Client: The site on the Rhizobium serine/threonine-protein kinase RsbW mixes greasy side chains with acidic ones, across helices and a long loop. How does a binder cover the former without stranding charges away from water? I have a 79-residue minibinder.

Target: MTRMIREITVDNRLEQLTEIYSGLEDFVAANGLSDDIKNRLFLVTEELFTNLVHYGYQDGVGDLIVIRVERQGLIIRLTIRDHAVAFDVSQPPTAPASDADVETMEIGGLGLFLVHEFAQSVQSRREGSENVTELVLPL

Starting binder: SDEEREIFKLIMGILFRKMIRRLYAQGDEEPAEKIISIYRKFQDGDEAEVLKDLREVLASTEDERLRHRLSFMISYLSQ

The two are predicted to dock like this:
């Protein structure tokens, strides 16, 4: 029986990646998804989450981040809700043109580039004080 | 196509460099040096050796983040 939705709530701390991986693993198993899909889902989720933790909050500011994954036919919809500073992840960064460009890009920009390369779409919006990021992965 | 190969190389380079930077930042110098050695083989075009070496690192590490990134790279190289 296919499970269609999983929701994972974590603090804004890198140590919470273990909880995220565990929840995503359960979702992958419940939906019979391939290792290739699992690997892409883990990559995009980790990059978005680590950017939030690294860039989204002033020191000492806590938040609860809600990560929702849902299978909708031939896609996976990933939704992240947080109260970080507003940041528009829907705009893909400029592709680095060379190894030298990769050396000089901010680590968060390299992560966002990877997200946009593997996602079918990336959208973000602000609802009051909440950021909502929606990302679609094809199966 | 030539463009697809260039994008592939760019993505692999980004993955290697992010992994190396993270390993150094967390004080894991020996694993970082091993990943650097593998990256040099990738730059030399030895993709079969890279795949073999990445699988060996995956088999030897308990670092969960590293394991997931290695799994992605192995899958991506194998396509």
């Amino acid at each position: 029986m296919t499970r269609m939705i999983r929701e994972i709530t974590v603090d804004n701390r890198l140590e919470q990646l273990t909880e995220i991986y565990s929840g995503l693993e359960d979702f992958v198993a419940a939906n019979g998804l391939s290792d290739d899909i699992k690997n892409r889902l883990f990559l995009v989720t980790e990059e978005l989450f680590t950017n939030l933790v690294h860039y989204g909050y002033q020191d000492g500011v806590g938040d609860l981040i809600v990560i929702r994954v849902e299978r909708q036919g031939l896609i996976i919809r990933l939704t992240i809700r947080d109260h970080a500073v507003a940041f528009d992840v829907s705009q893909p960064p400029t592709a680095p043109a060379s190894d030298a460009d990769v050396e000089t890009m901010e680590i968060g920009g390299l992560g966002l580039f990877l997200v946009h390369e593997f996602a079918q779409s990336v959208q973000s919006r602000r609802e009051g004080s909440e950021n909502v990021t929606e990302l679609v992965l094809p199966l | 196509s030539d463009e697809e190969r260039e994008i592939f190389k760019l993505i692999m380079g980004i993955l290697f460099r992010k992994m190396i930077r993270r390993l150094y930042a967390q004080g894991d110098e020996e694993p970082a040096e091993k990943i650097i050695s593998i990256y040099r083989k990738f730059q030399d075009g030895d993709e079969a050796e890279v795949l073999k070496d990445l699988r060996e690192v995956l088999a030897s590490t308990e670092d969960e983040r590293l394991r997931h990134r290695l799994s992605f790279m192995i899958s991506y190289l194998s396509q």

Consultant: We can compare each design with the parent, meaning the best so far. Every structure and effect here comes from computer prediction, not measurement.

Client: Explain what I14Y, in the binder's first helix, does to binding.

Consultant: It is predicted to impair binding greatly. Isoleucine nestles among target V102, L110, F113 and L114. Tyrosine reaches E47 with a hydrogen bond but leaves V102 and F113, while binder K18 loses its hold on target I107, L110 and L114. The ring probably crowds its neighbor out.

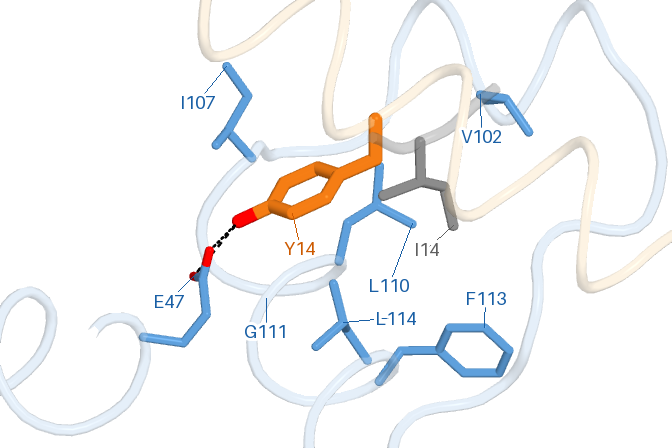
I14Y near target E47, L110 and L114, with the old side chain gray, the new orange and the target blue. These views use one predicted model apiece and draw its polar contacts as dashes; the discussion ignores those that don't recur across predictions.

Client: Estimate whether R21Y, further along that helix, improves, impairs or maintains binding.

Consultant: It likely maintains predicted binding. A hydrogen bond to the target's V102 backbone gives way to contact with I107. Binder R17 also swaps its salt bridges for bonds to the loop backbone, so gains and losses may cancel.

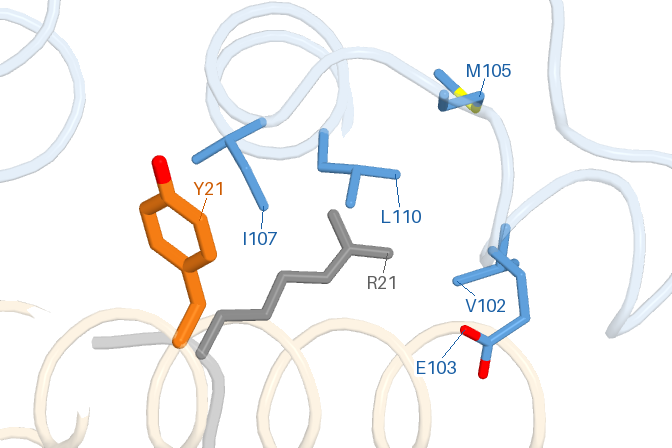
R21Y beside target V102 and I107.

Client: Is Y76F, in the fourth helix, expected to enhance or reduce affinity?

Consultant: It is expected to do neither. Both rings rest on target F118, suggesting that the hydroxyl adds little.

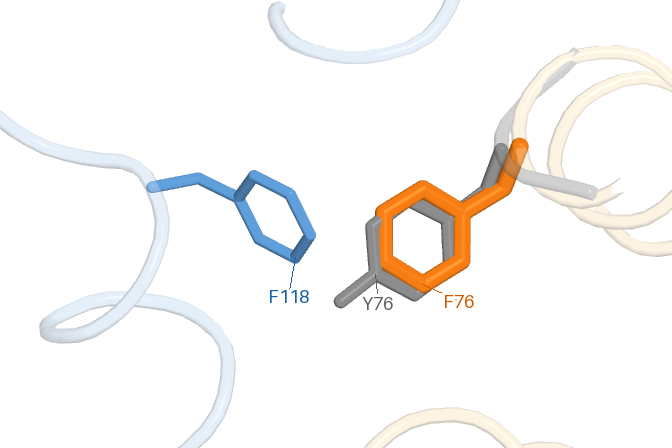
Y76F beside target F118.

Client: What does I11M+I14M+R17Y+F72L do?

Consultant: It sharply impairs predicted binding, and no reliable placement emerges. The parent's isoleucines and binder F72 cover hydrophobic target residues such as L114 and F118, while binder R17 pairs with target D99 and E103. The blame cannot be divided.

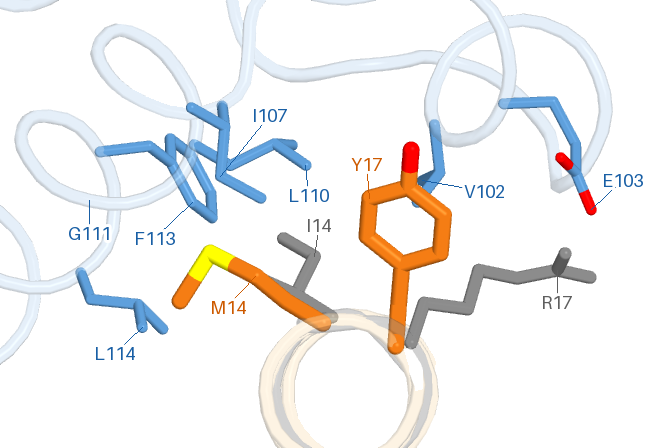
I14M and R17Y, overlaid on the parent's pose, near target V102, E103 and L114.

Client: What is your estimate for I7H, early in the first helix?

Consultant: It likely improves modelled binding. Isoleucine only grazes target E117, whereas histidine lies against it and forms a hydrogen bond. A polar partner plausibly suits that carboxylate better. This design becomes the parent.

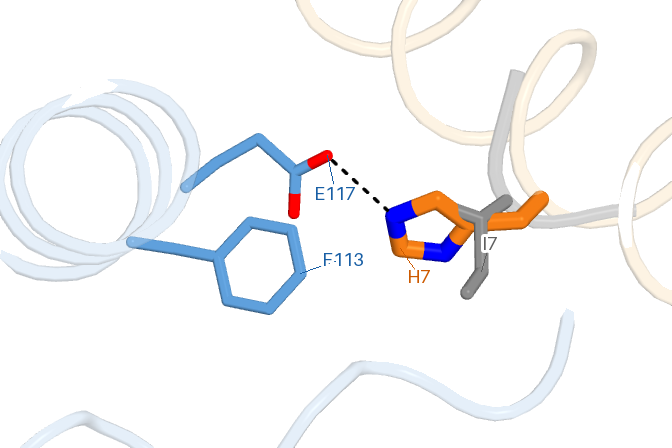
I7H near target F113 and E117.

Client: Is F72Y expected to enhance or reduce affinity?

Consultant: It is expected to reduce it greatly. Phenylalanine in the fourth helix fits against target N39, R40, L43 and F118. Tyrosine loses target R40, and binder I11 and Y76 both come off F118. There seems to be no room for the hydroxyl.

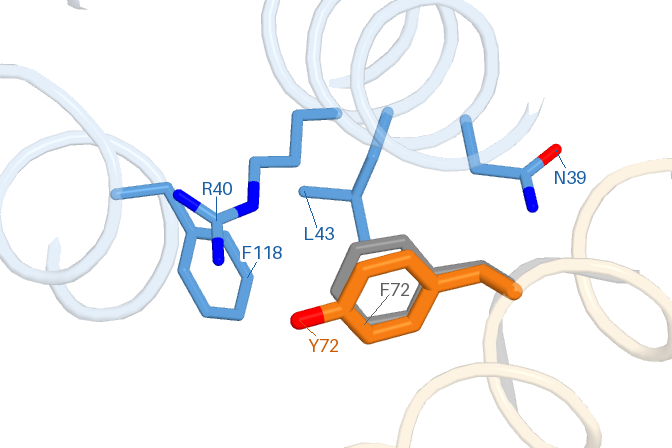
F72Y among target N39, R40, L43 and F118.

Client: Explain what R21K does.

Consultant: It leaves predicted binding about unchanged. The backbone hydrogen bond moves from target V102 to E103, and lysine also touches I107. Arginine appears replaceable here.

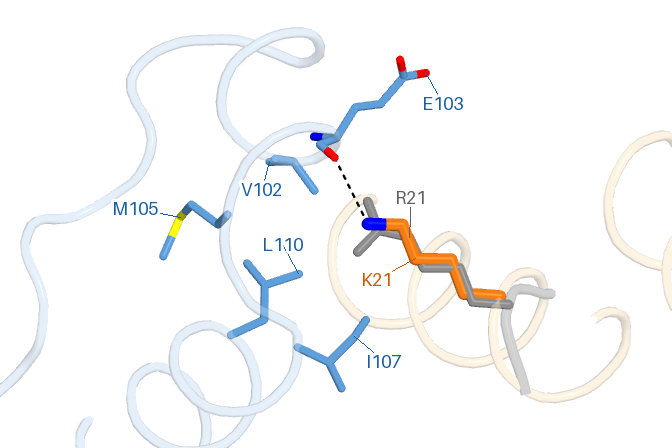
R21K near target V102, E103 and I107.

Client: Does Y76D improve, impair or maintain binding?

Consultant: It likely impairs modelled binding. The ring on target F118 disappears, and a negative charge arrives close to target D36. Since phenylalanine is tolerated, lost packing, repulsion or both could be responsible.

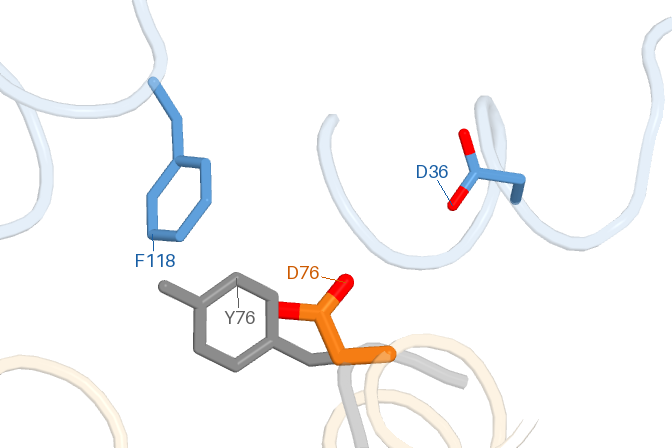
Y76D near target D36 and F118.

Client: What should I expect from L15P+K18S+F72L+S75K?

Consultant: Much lower predicted affinity, with no dependable pose. In the parent, binder L15 touches target L114, binder K18 pairs with target E47, and binder S75 bonds to target D36. All three are replaced along with the F72 ring, and proline may disrupt the first helix, but no single cause is isolated.

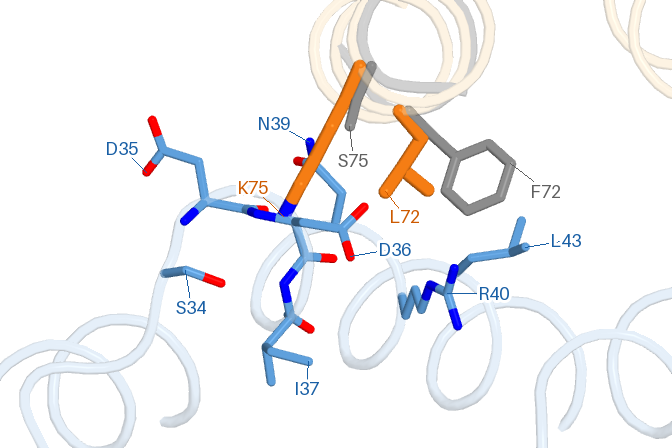
F72L and S75K, overlaid on the parent's pose, near target D36, N39 and L43.

Client: Explain the effect of G13T+R21A+E64Q+H68N.

Consultant: It enhances predicted binding. In the first helix, threonine reaches target M105, where glycine has no stable partner, and alanine trades a backbone bond for contact with target I107. In the fourth, glutamine stays on target Y21 but loses the bond to T18, and asparagine keeps F42 while leaving Y21.

Binder I14 also gains target M105, and binder R17 exchanges its E103 salt bridge for backbone bonds to target E103 and M105. A closer fit to the loop may explain the gain, though no one change can take credit. All four join I7H in the new parent.

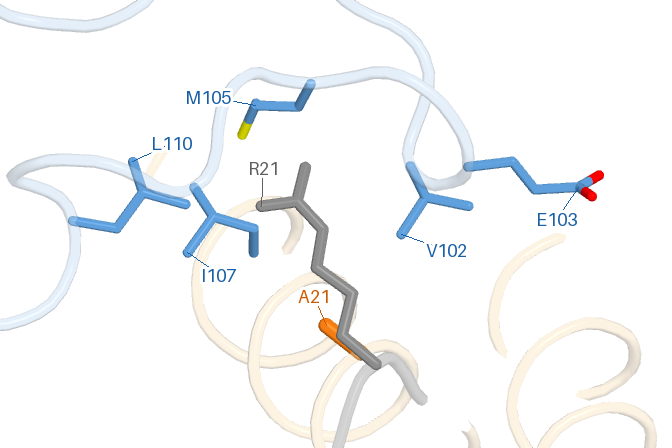
R21A near target V102, M105 and I107.

Client: Estimate the effect of L10M+I14F+R65Q+F72I.

Consultant: It likely impairs modelled binding severely. Methionine settles on target P96 and F113, and phenylalanine adds V102. However, glutamine gives up the salt bridge to target E46, isoleucine misses target R40, and binder T13 leaves target M105. The extra packing apparently cannot compensate.

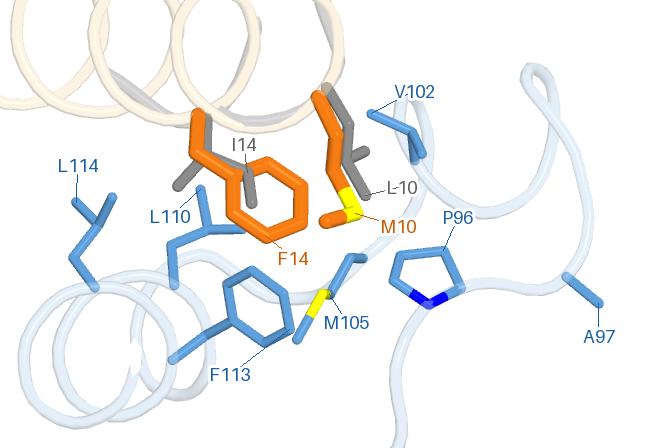
I14F and L10M near target P96, V102 and F113.

Client: Is H7M+L10H+Y39W+S71Q expected to enhance or reduce affinity?

Consultant: It is expected to reduce it markedly. Methionine touches target F113 and E117 but cannot keep the hydrogen bond, while the new histidine bonds to the target's P96 backbone. Tryptophan, in the second helix, leaves target V102, and glutamine, like serine, only skims N39. Binder T13 and I14 lose target M105 and P96 respectively, so several losses may contribute.

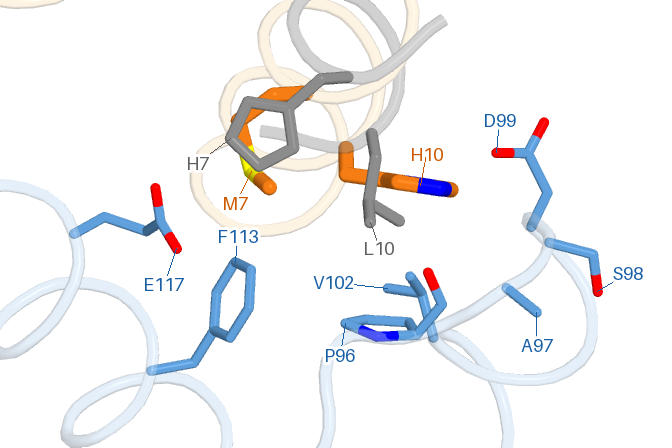
L10H and H7M near target P96, S98, F113 and E117.

Client: What does I20T, in the first helix, do?

Consultant: It leaves predicted binding essentially unchanged. Isoleucine leans on target V102 and threonine hardly reaches it, so that contact seems dispensable.

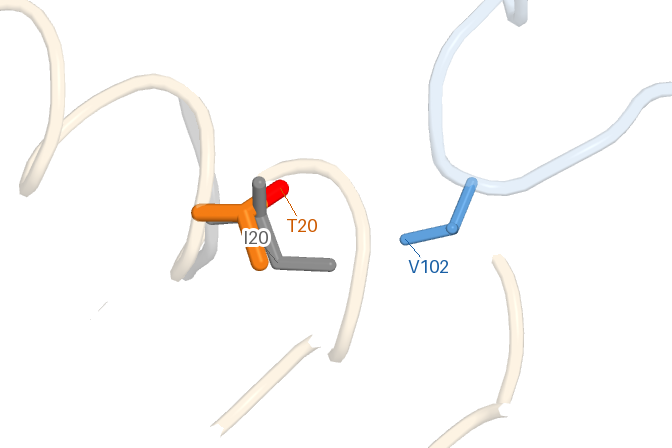
I20T beside target V102.

Client: How do you judge L10N+R17M+K18F+F72G?

Consultant: It likely impairs modelled binding badly, leaving no trustworthy pose. Binder L10 only brushes the loop, but the other changes remove binder R17's backbone bonds, K18's salt bridge to target E47 and the whole F72 side chain. Their separate costs are unknown.

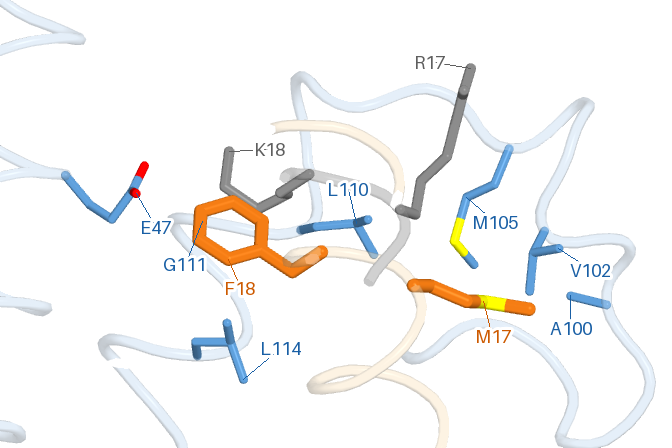
R17M and K18F near target E47, V102, M105 and L110.

Client: Is L10F+L15Q+R17I+R69K expected to enhance or reduce affinity?

Consultant: It is expected to be strongly reducing. Phenylalanine gains target P96, A97 and S98, but glutamine loosens from L114, and isoleucine lacks arginine's bonds to the loop backbone. Lysine keeps the salt bridge to target E47 while losing L43. Binder T13 and I14 also leave target M105, which suggests a poorer fit to the loop.

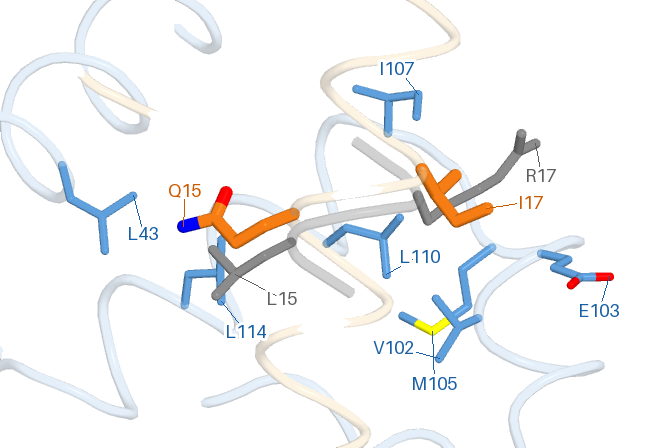
R17I and L15Q near target L43, E103, M105 and L114.

Client: Explain what S71N, in the fourth helix, does.

Consultant: It leaves predicted binding much the same. Both side chains only graze target N39. Binder R17 drops its bond to the target's E103 backbone without evident cost.

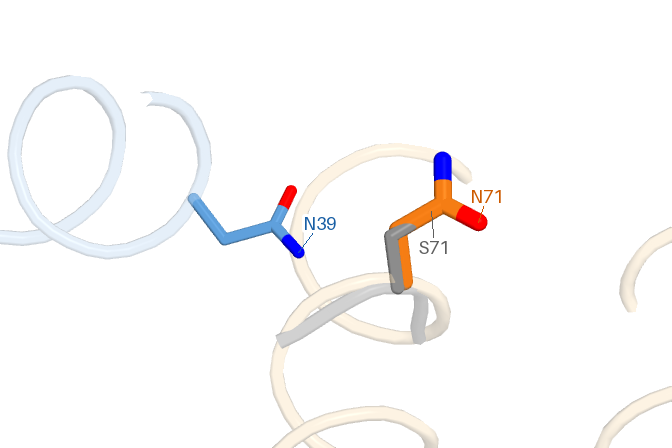
S71N beside target N39.

Client: Estimate the effect of F16A+R17L+Y39T+N68V.

Consultant: It likely impairs modelled binding greatly. Alanine and threonine both fall short of target V102, which the old rings reach, phenylalanine only faintly. Leucine retains V102 but none of arginine's backbone bonds. Valine adds target L43 to F42, yet the combined retreat from the loop probably outweighs that.

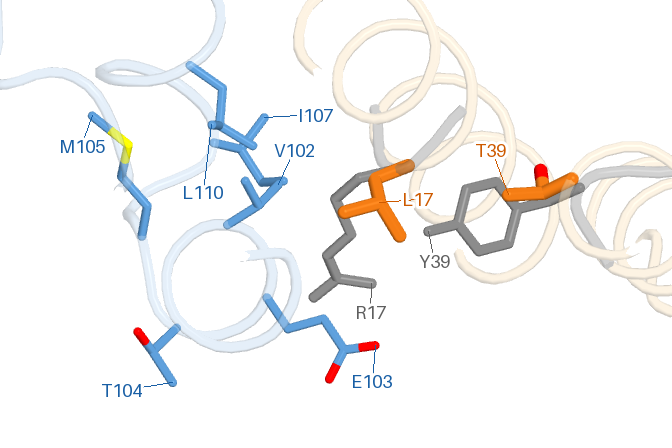
R17L and Y39T near target V102, E103 and M105.

Client: What is expected of I36V+Y39F+R40F+F72H?

Consultant: A large drop in predicted affinity. The three changed positions in the binder's second helix all disengage, giving up packing on target V102 and E103 and salt bridges to D101 and E103. Histidine at binder position 72 misses target R40, and the whole binder shifts. Either region could be responsible.

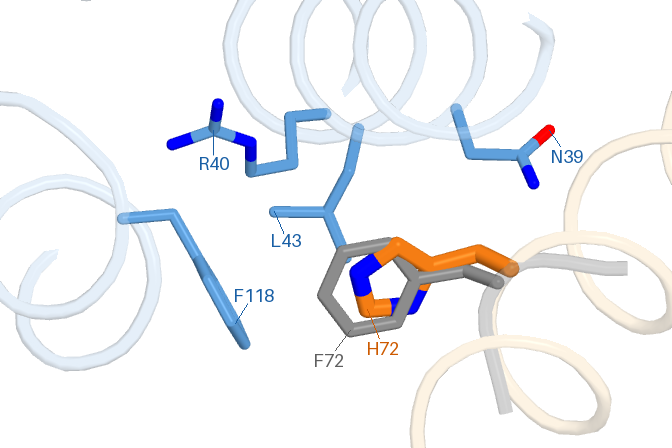
F72H among target N39, R40, L43 and F118.

Client: What does L10Y do?

Consultant: It impairs predicted binding. Where leucine skims the loop, tyrosine presses on target A95, P96 and F113 and bonds to the P96 backbone. Meanwhile binder T13 loses target M105, and binder I14 loses both M105 and P96. The ring seems to gain its contacts at its neighbors' expense.

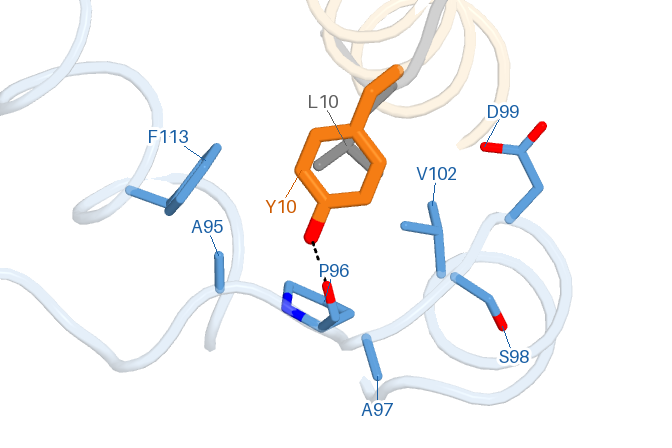
L10Y near target A95, P96 and F113.

Client: Which design comes out best overall?

Consultant: The one carrying I7H+G13T+R21A+E64Q+H68N, which has a confidently modelled interface and better predicted binding than the start.

Final binder: SDEEREHFKLIMTILFRKMIARLYAQGDEEPAEKIISIYRKFQDGDEAEVLKDLREVLASTEDQRLRNRLSFMISYLSQ

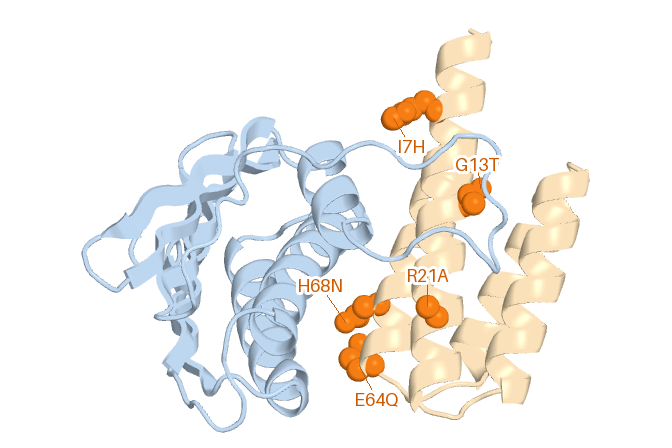
The final complex, with the target pale blue, the binder pale orange and side chains that differ from the start as orange spheres.

Client: So what does this target want from a binder?

Consultant: The predictions favor a closely fitted hydrophobic center: binder I11, I14 and L15 over the target patch around L114, and binder F72 against target L43 and F118. Tyrosine at binder position 14 or 72 is very costly, while position 76 accepts either tyrosine or phenylalanine.

Around that center, they favor a hydrogen-bonding partner for target E117, as binder H7 provides. The best design also sets binder K18, R65 and R69 against target E46 and E47, binder R40 against target D101 and E103, and binder T13 and R17 along the loop at target M105. Those positions change only in groups, so their individual worth is less certain. Binder positions 20, 21 and 71 tolerate the changes tried.

The predictions argue against aspartate at binder position 76, near target D36, and against bulky rings, such as tyrosine at binder position 10, that win new contacts while displacing existing ones.